Substitutions in a minibinder against a DUF4178 domain

The target is a DUF4178 domain-containing protein from Nitriliruptoria, possibly a single domain of it, and the binder has 85 residues. Every structure and binding effect described here comes from computation, and none from measurement at the bench.

Target sequence: MGARLKYAKVVDRDLFLRTGGEIRPGLDNRVALLGEAPAKAASFTVRRQWYDVEGAFTESWSIQDPHGRTVYEGLDREVVGGNQELADEIDDMLFEYADSGYQLVLAVDGREVARADFEVAETQVEDRDLT

Starting binder: GYKVEVELEGKTYYAEVSFFDEEKLDEALIELTDSETGKVRSFVKDSEGSFLEIVMKDGIPYISSLNEYEFDLMKLPVEEAKRQR

Co-folded model of the target and the binder:
Amino acid sequence: MGARLKYAKVVDRDLFLRTGGEIRPGLDNRVALLGEAPAKAASFTVRRQWYDVEGAFTESWSIQDPHGRTVYEGLDREVVGGNQELADEIDDMLFEYADSGYQLVLAVDGREVARADFEVAETQVEDRDLT
Amino acid sequence: GYKVEVELEGKTYYAEVSFFDEEKLDEALIELTDSETGKVRSFVKDSEGSFLEIVMKDGIPYISSLNEYEFDLMKLPVEEAKRQR
């Protein structure tokens, strides 16, 4: 299958919007909890871009916790040729653990093709004036 | 791509920067070589300004974020490549 992933990441949605879309270390690949785990996360976005797509394929994605268990399954999307930028917003997701071992898992037509690491962190007071 | 030499905190790196769109210069692949060890690492700059490292494990790309030093380092070759254009 001729599909190539350019990037994949998770982004705190409110902080992304406040900074005008400029990403800095510690702002991407991090999800902020509203309190101590287990807790709901502030809204975040799963972002990825495919390029050199030959024809069409079904994208599947999920989030696995540090123990390899699937804790969120995204909705499948059809990806059609060329360069495709995709984003899915996640609201009200509950995370059992605050840990750096979470992974976004991406698949093409049911076959895993990439993973992106991200951290789920408890919010520091000074960093969460956007809640 | 554009071949550049950069230095951060006394250490020299060689980089090759390839832009996905030569007119926009917003997205790039960066192959960075540590001049002392010869170790090559691969990075991508996306259109939103993130720099991410790509490591191939068993044919599968694993994508991770950068620390502050790596982020500062990645800006240097991209800026130099744009200047050379």

The site on the target includes the strands carrying Leu5 to Lys9 and Glu112 to Asp117, with the loop from Gly21 to Pro25 nearby. In the starting model, binder residues 60 to 63 run alongside the second of these strands, making backbone hydrogen bonds to Arg115 and Asp117. The binder's Phe20 and Glu27 meet the target's Lys6, while its helix reaches the loop. Each step is compared with the parent, the best design up to that point.

1. S64G makes the binder's predicted binding far worse. The binder's Ser64 only grazes the target's Asn29 and Asp117, yet with glycine there the complex cannot be modelled reliably. Those light contacts hardly account for it. Position 64 directly follows the stretch that pairs with the target, so glycine's flexibility may loosen that strand. The starting design remains the parent.

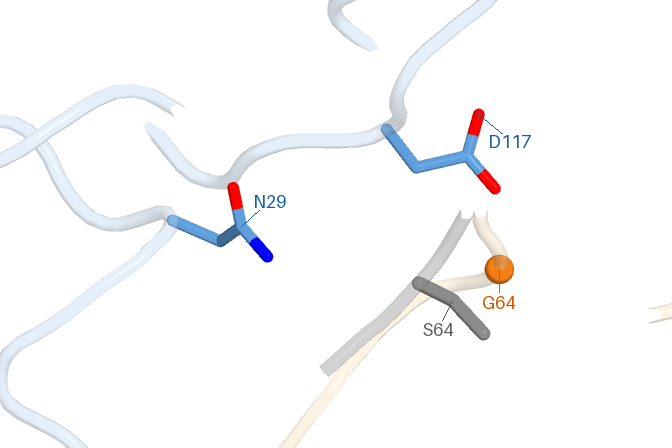
S64G laid onto the parent's pose near target Asn29 and Asp117, with the old side chain gray, the new one orange and target residues blue. Throughout, dashed lines are the polar contacts of just the one model drawn; the text counts only contacts that most of the models share.

2. What E48D does to predicted binding is improve it, and the variant becomes the parent. In a binder loop, Glu48 forms salt bridges with the target's Lys9 and Arg47 and lies against Phe16. Aspartate, one methylene shorter, keeps the bridge to Lys9, gives up the others and settles against Ile23. The binder's Asp72 also gains a bridge to target Arg24. The shorter acid probably lets the binder sit more comfortably against the target loop.

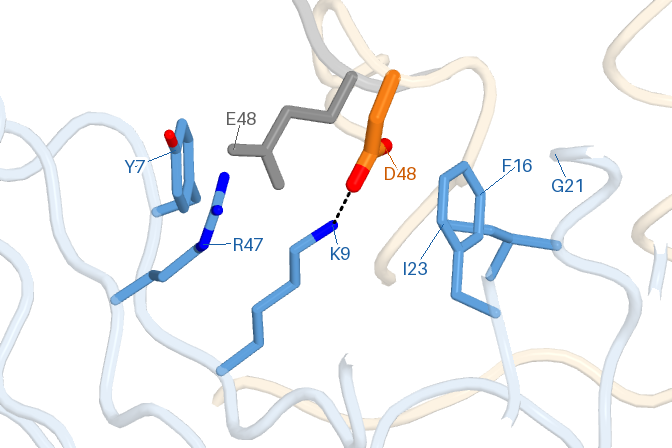
E48D with target Tyr7, Lys9, Phe16, Gly21, Ile23 and Arg47.

3. With F20D, V44Q and S64H together, predicted binding deteriorates sharply and no dependable pose emerges. The parent's Phe20 rests against the target's Lys6 and Tyr51, whereas Val44 and Ser64 make only glancing contacts. Replacing an aromatic ring with a small acid would sacrifice nonpolar packing, but any of the three could be responsible. None is kept.

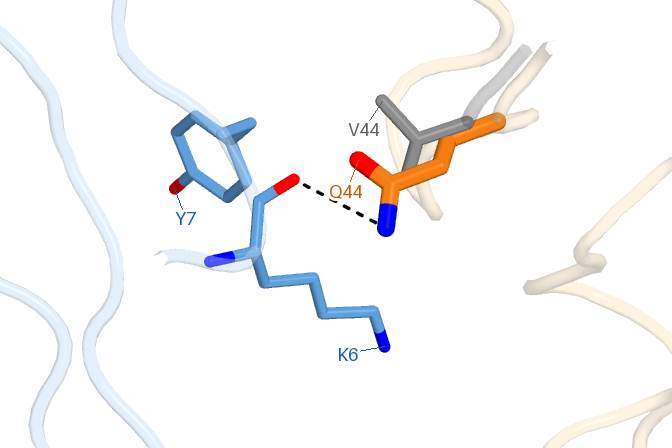
V44Q with target Lys6 and Tyr7.

4. The variant carrying I54L and P61M is predicted to bind the target better, and both are carried forward. Binder position 54 just brushes target Lys6 with either side chain. Met61 keeps proline's contact with Ala114 and backbone hydrogen bond to Arg115, and adds packing against Leu5 and a backbone bond to Val113. Proline has no amide hydrogen to donate, so replacing it plausibly extends the strand pairing, though the two substitutions are not tested apart.

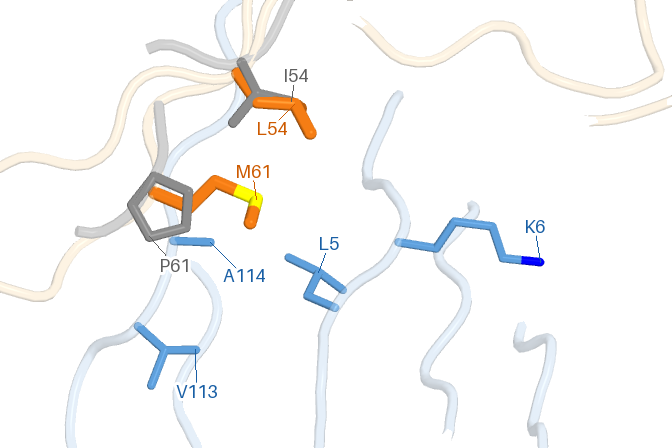
P61M and I54L with target Leu5, Lys6, Val113 and Ala114.

5. Following D46V, computed affinity increases, and valine is retained. The binder's Asp46 lies against the target's Tyr7 and forms a salt bridge with Lys9. Valine keeps only the tyrosine contact, and the binder's Leu52 regains a contact with that ring lost in step 4. The gain comes despite further polar losses, including the bridge from binder Glu68 to Arg24. A nonpolar, strand-favoring residue likely suits Tyr7 better, particularly as Asp48 still pairs with Lys9.

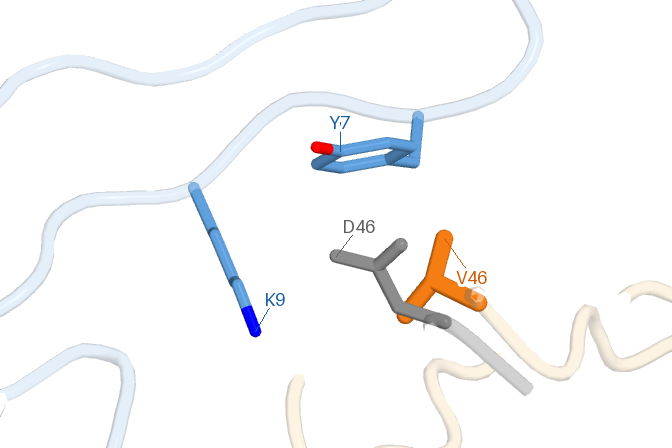
D46V with target Tyr7 and Lys9.

6. Within the binder, S65I greatly decreases predicted affinity. Ser65 sits in a loop against the target's Asn29. The variant docks differently, with Ile65 only skimming Glu126 and Arg128 near the target's C terminus. A branched hydrophobic group may fit poorly beside the asparagine, so the parent keeps its serine.

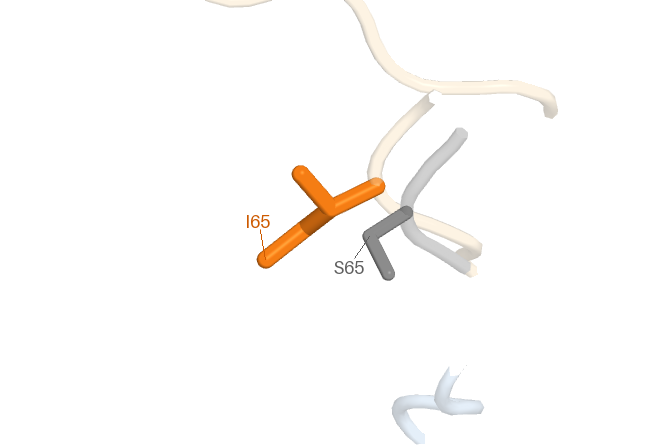
S65I with the parent binder laid onto the new pose, and no target residue near enough to draw.

7. V55E makes the modelled binding much worse, with no trustworthy placement of the binder, and the parent stands. Val55 belongs to a binder strand and has no persistent contact with the target, so the interface offers no explanation. Any effect on this parent is presumably indirect.

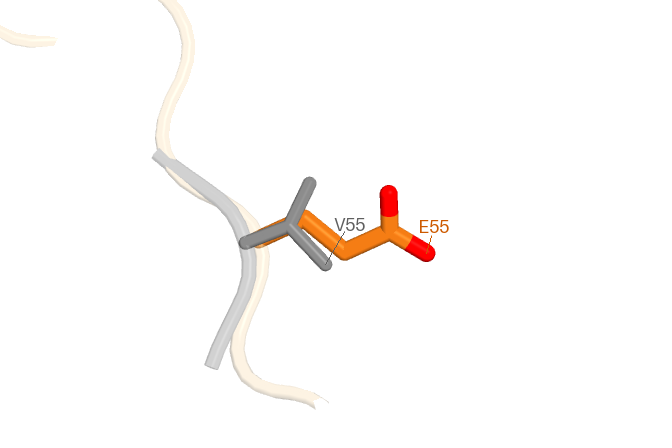
V55E laid onto the parent's pose, with no target residue close enough to show.

8. What I60E does to predicted binding is reduce it severely, and it is discarded. The binder's Ile60 covers the target's Glu112, Val113 and Ala114 at one end of the paired strands. The glutamate variant finds no convincing pose. It would both remove hydrophobic packing and bring a negative charge close to Glu112, either of which could contribute.

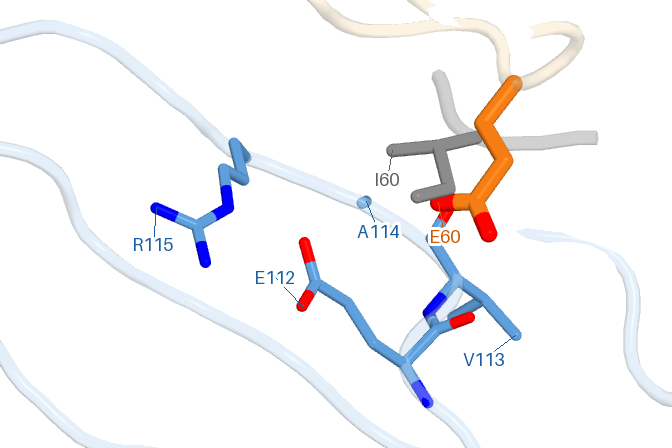
I60E laid onto the parent's pose beside target Glu112, Val113, Ala114 and Arg115.

9. With V44W, computed binding falls far below the parent's, and the binder's placement becomes uncertain. Its Val44 makes light contact with the target's Lys6 and Tyr7, but light contact need not mean spare room. An indole may simply be too large here. Valine stays.

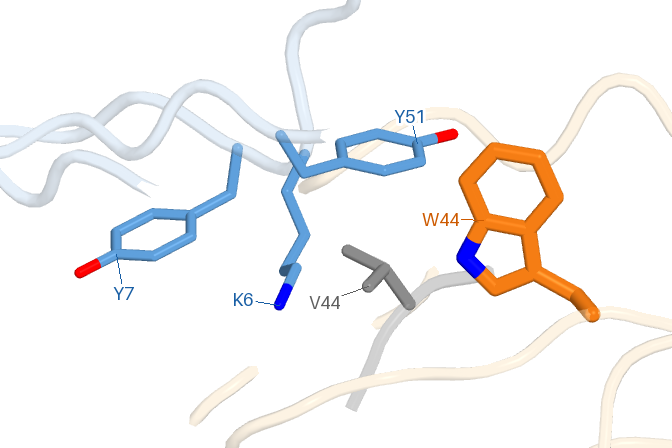
V44W laid onto the parent's pose near target Lys6, Tyr7 and Tyr51.

10. The M61L variant is predicted to bind much worse and is not kept. The binder's Met61 makes backbone hydrogen bonds with the target's Val113 and Arg115 and leans on Ala114. Leucine could in principle do the same, yet it yields no reliable complex. Since proline also supports a pose, an amide hydrogen cannot be the whole story, and leucine's branched shape may be the difficulty.

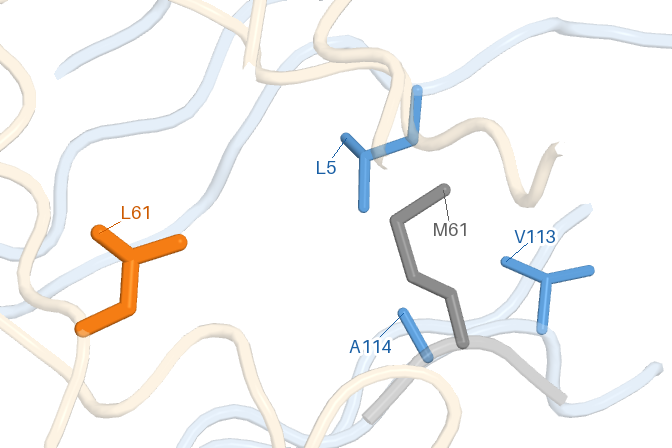
M61L laid onto the parent's pose beside target Leu5, Val113 and Ala114.

11. After D48S and I60K, expected affinity drops steeply, with no well-defined pose, and the parent is unchanged. Serine cannot reproduce the salt bridge from binder Asp48 to target Lys9. Lysine puts a charge where Ile60 covers Val113 and Ala114, although it might have complemented Glu112. Both losses are plausible causes, and this step cannot separate them.

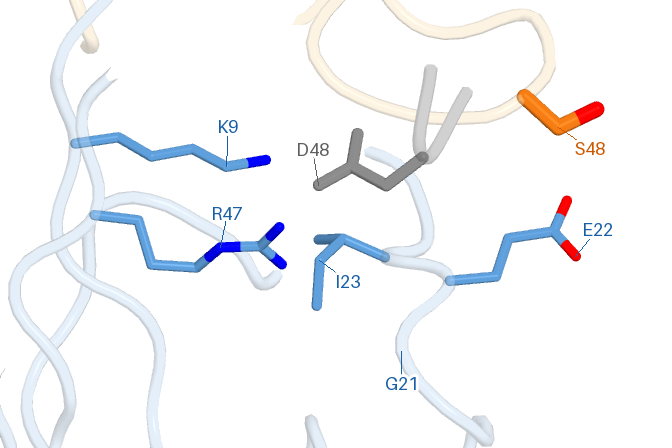
D48S laid onto the parent's pose with target Lys9, Gly21, Glu22, Ile23 and Arg47.

12. Within the binder, K3F, V55E and P77A together increase predicted affinity, giving a new parent. None of these positions contacts the target consistently, before or after. Elsewhere, the backbone hydrogen bond to target Ile23 passes from binder Asp48 to Gly49, Ser50 comes against Ile23, and Glu68 recovers its bridge to Arg24. A subtle adjustment of the binder's fold could be behind this. V55E alone is very unfavorable in step 7, so its effect evidently depends on context, and no single substitution can take the credit.

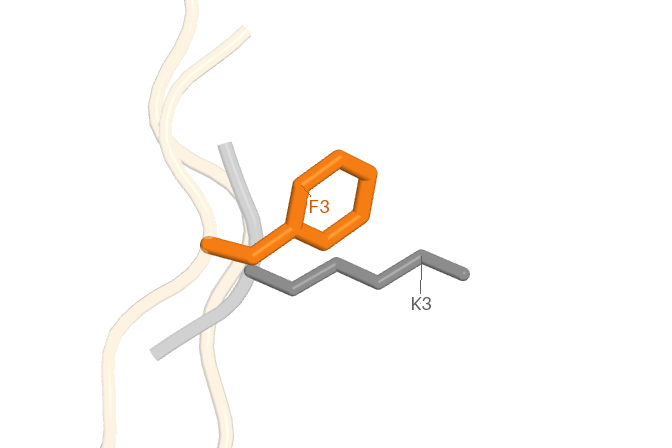
K3F, with no target residue within drawing distance.

13. E68A and F71L make the binder's predicted binding worse, and neither is adopted. On the parent's helix, Glu68 forms a salt bridge with the target's Arg24, and Phe71 spreads across the loop from Glu22 to Pro25. Ala68 loses steady contact and Leu71 merely grazes Pro25. Binder Gly49 and Ser50 also let go of Ile23, and Asp72 of Arg24. The smaller pair appears to release the whole loop, though their separate shares are unknown.

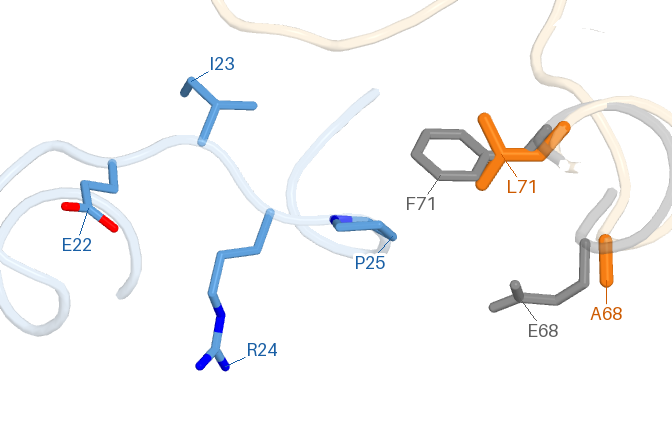
F71L and E68A with target Glu22, Ile23, Arg24 and Pro25.

14. What F20Y, I60L and L66F do to computed binding is reduce it greatly, so the parent stands. The binder's Tyr20 meets the target's Lys6 and Tyr51 as phenylalanine does, and position 66 stays at the fringe of Pro25. Leu60 keeps Glu112 and Val113 but loses Ala114. Binder Glu27 no longer lies against Lys6, while Asp48 gains a bridge to Arg47. These modest shifts do not explain so large a decline.

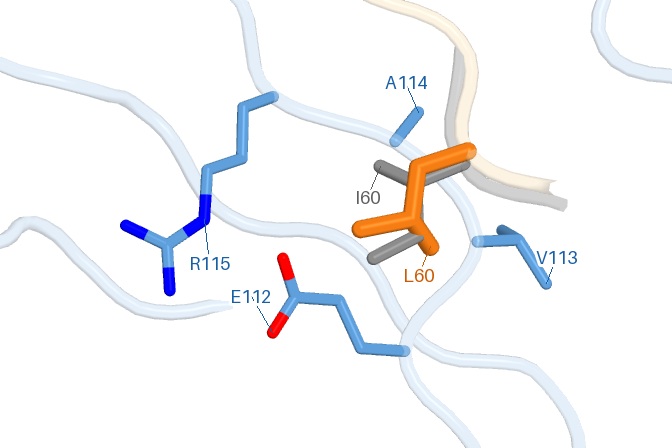
I60L with target Glu112, Val113, Ala114 and Arg115.

15. With F20I, V46I and L52P, predicted binding deteriorates relative to the parent, which is retained. The binder's Ile20 keeps target Lys6 but loses Tyr51, and Ile46 meets Tyr7 much as valine does. Where Leu52 rests against Tyr7 and Lys9, proline scarcely reaches the tyrosine, and binder Gly49 and Ser50 lose Ile23. Proline may distort that strand, but the missing ring at position 20 could matter too.

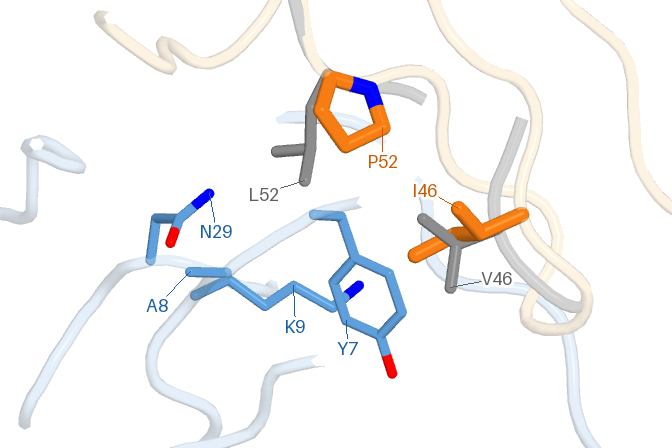
L52P and V46I with target Tyr7, Ala8, Lys9 and Asn29.

16. The variant with F20Y and G49H is expected to bind far worse and is set aside. Tyr20 again preserves the ring's contacts. Binder Gly49 hydrogen-bonds to the backbone of target Ile23, whereas histidine engages Glu22 instead. Binder Asp48 loses Lys9 and Ile23 and ends up near the like charge of Glu22. New hydrogen bonds seem not to compensate for this rearrangement. Still, F20Y appears in both this decline and that of step 14, so histidine cannot be singled out.

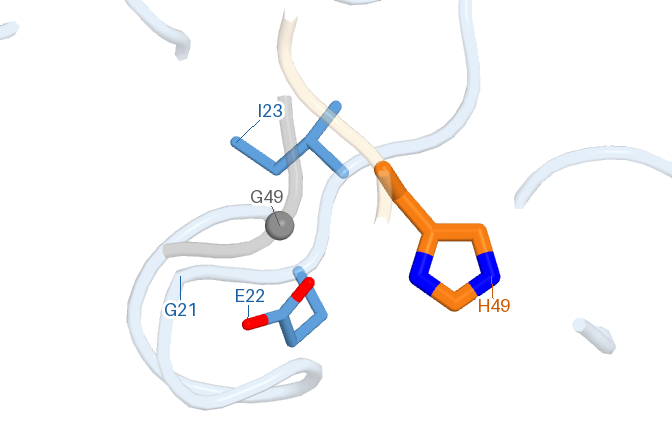
G49H with target Gly21, Glu22 and Ile23.

The best design overall is the one from step 12, carrying K3F, D46V, E48D, I54L, V55E, P61M and P77A. It is predicted to bind far better than the starting binder, through a confidently modelled interface.

Final binder: GYFVEVELEGKTYYAEVSFFDEEKLDEALIELTDSETGKVRSFVKVSDGSFLELEMKDGIMYISSLNEYEFDLMKLAVEEAKRQR

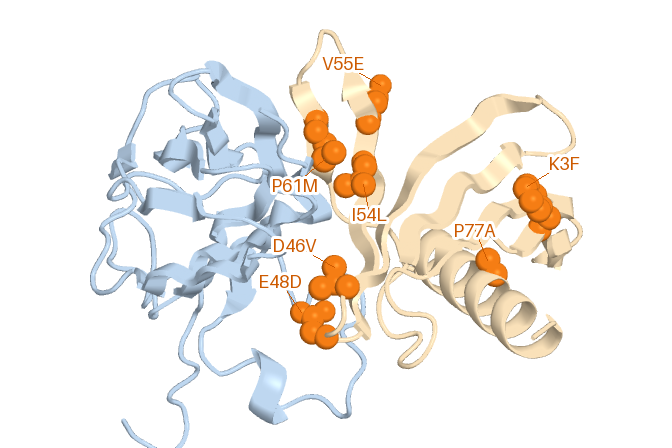
The final complex, with the target pale blue, the binder pale orange and side chains that differ from the start as orange spheres.

The predictions favor a binder that pairs a strand with the target's Val113, Arg115 and Asp117. Along that strand they favor isoleucine at binder position 60 and methionine at 61, with Tyr62 against target Arg115 and Ile63 against Ala8 and Ala116. Small polar serines follow at 64 and 65.

On the target's other strand, Tyr7 is best met by nonpolar side chains, the binder's Val46 and Leu52. Lys9 takes a short acid at binder position 48 and a hydrogen bond from Ser50, while Lys6 is flanked by the binder's Phe20 and Glu27. The target loop is held by binder Gly49 against the Ile23 backbone, the broad ring of Phe71, the acids Glu68 and Asp72 at Arg24, and Lys75 at Glu22.

The models argue against glutamate at binder position 60, leucine at 61, glycine at 64, isoleucine at 65 and tryptophan at 44. Replacing Phe20 or Gly49, putting proline at 52 and trimming the helix contacts also look unfavorable, though these are only tested in combination. Even positions away from the interface can shift the predicted outcome, so they need judging in the context of the whole binder.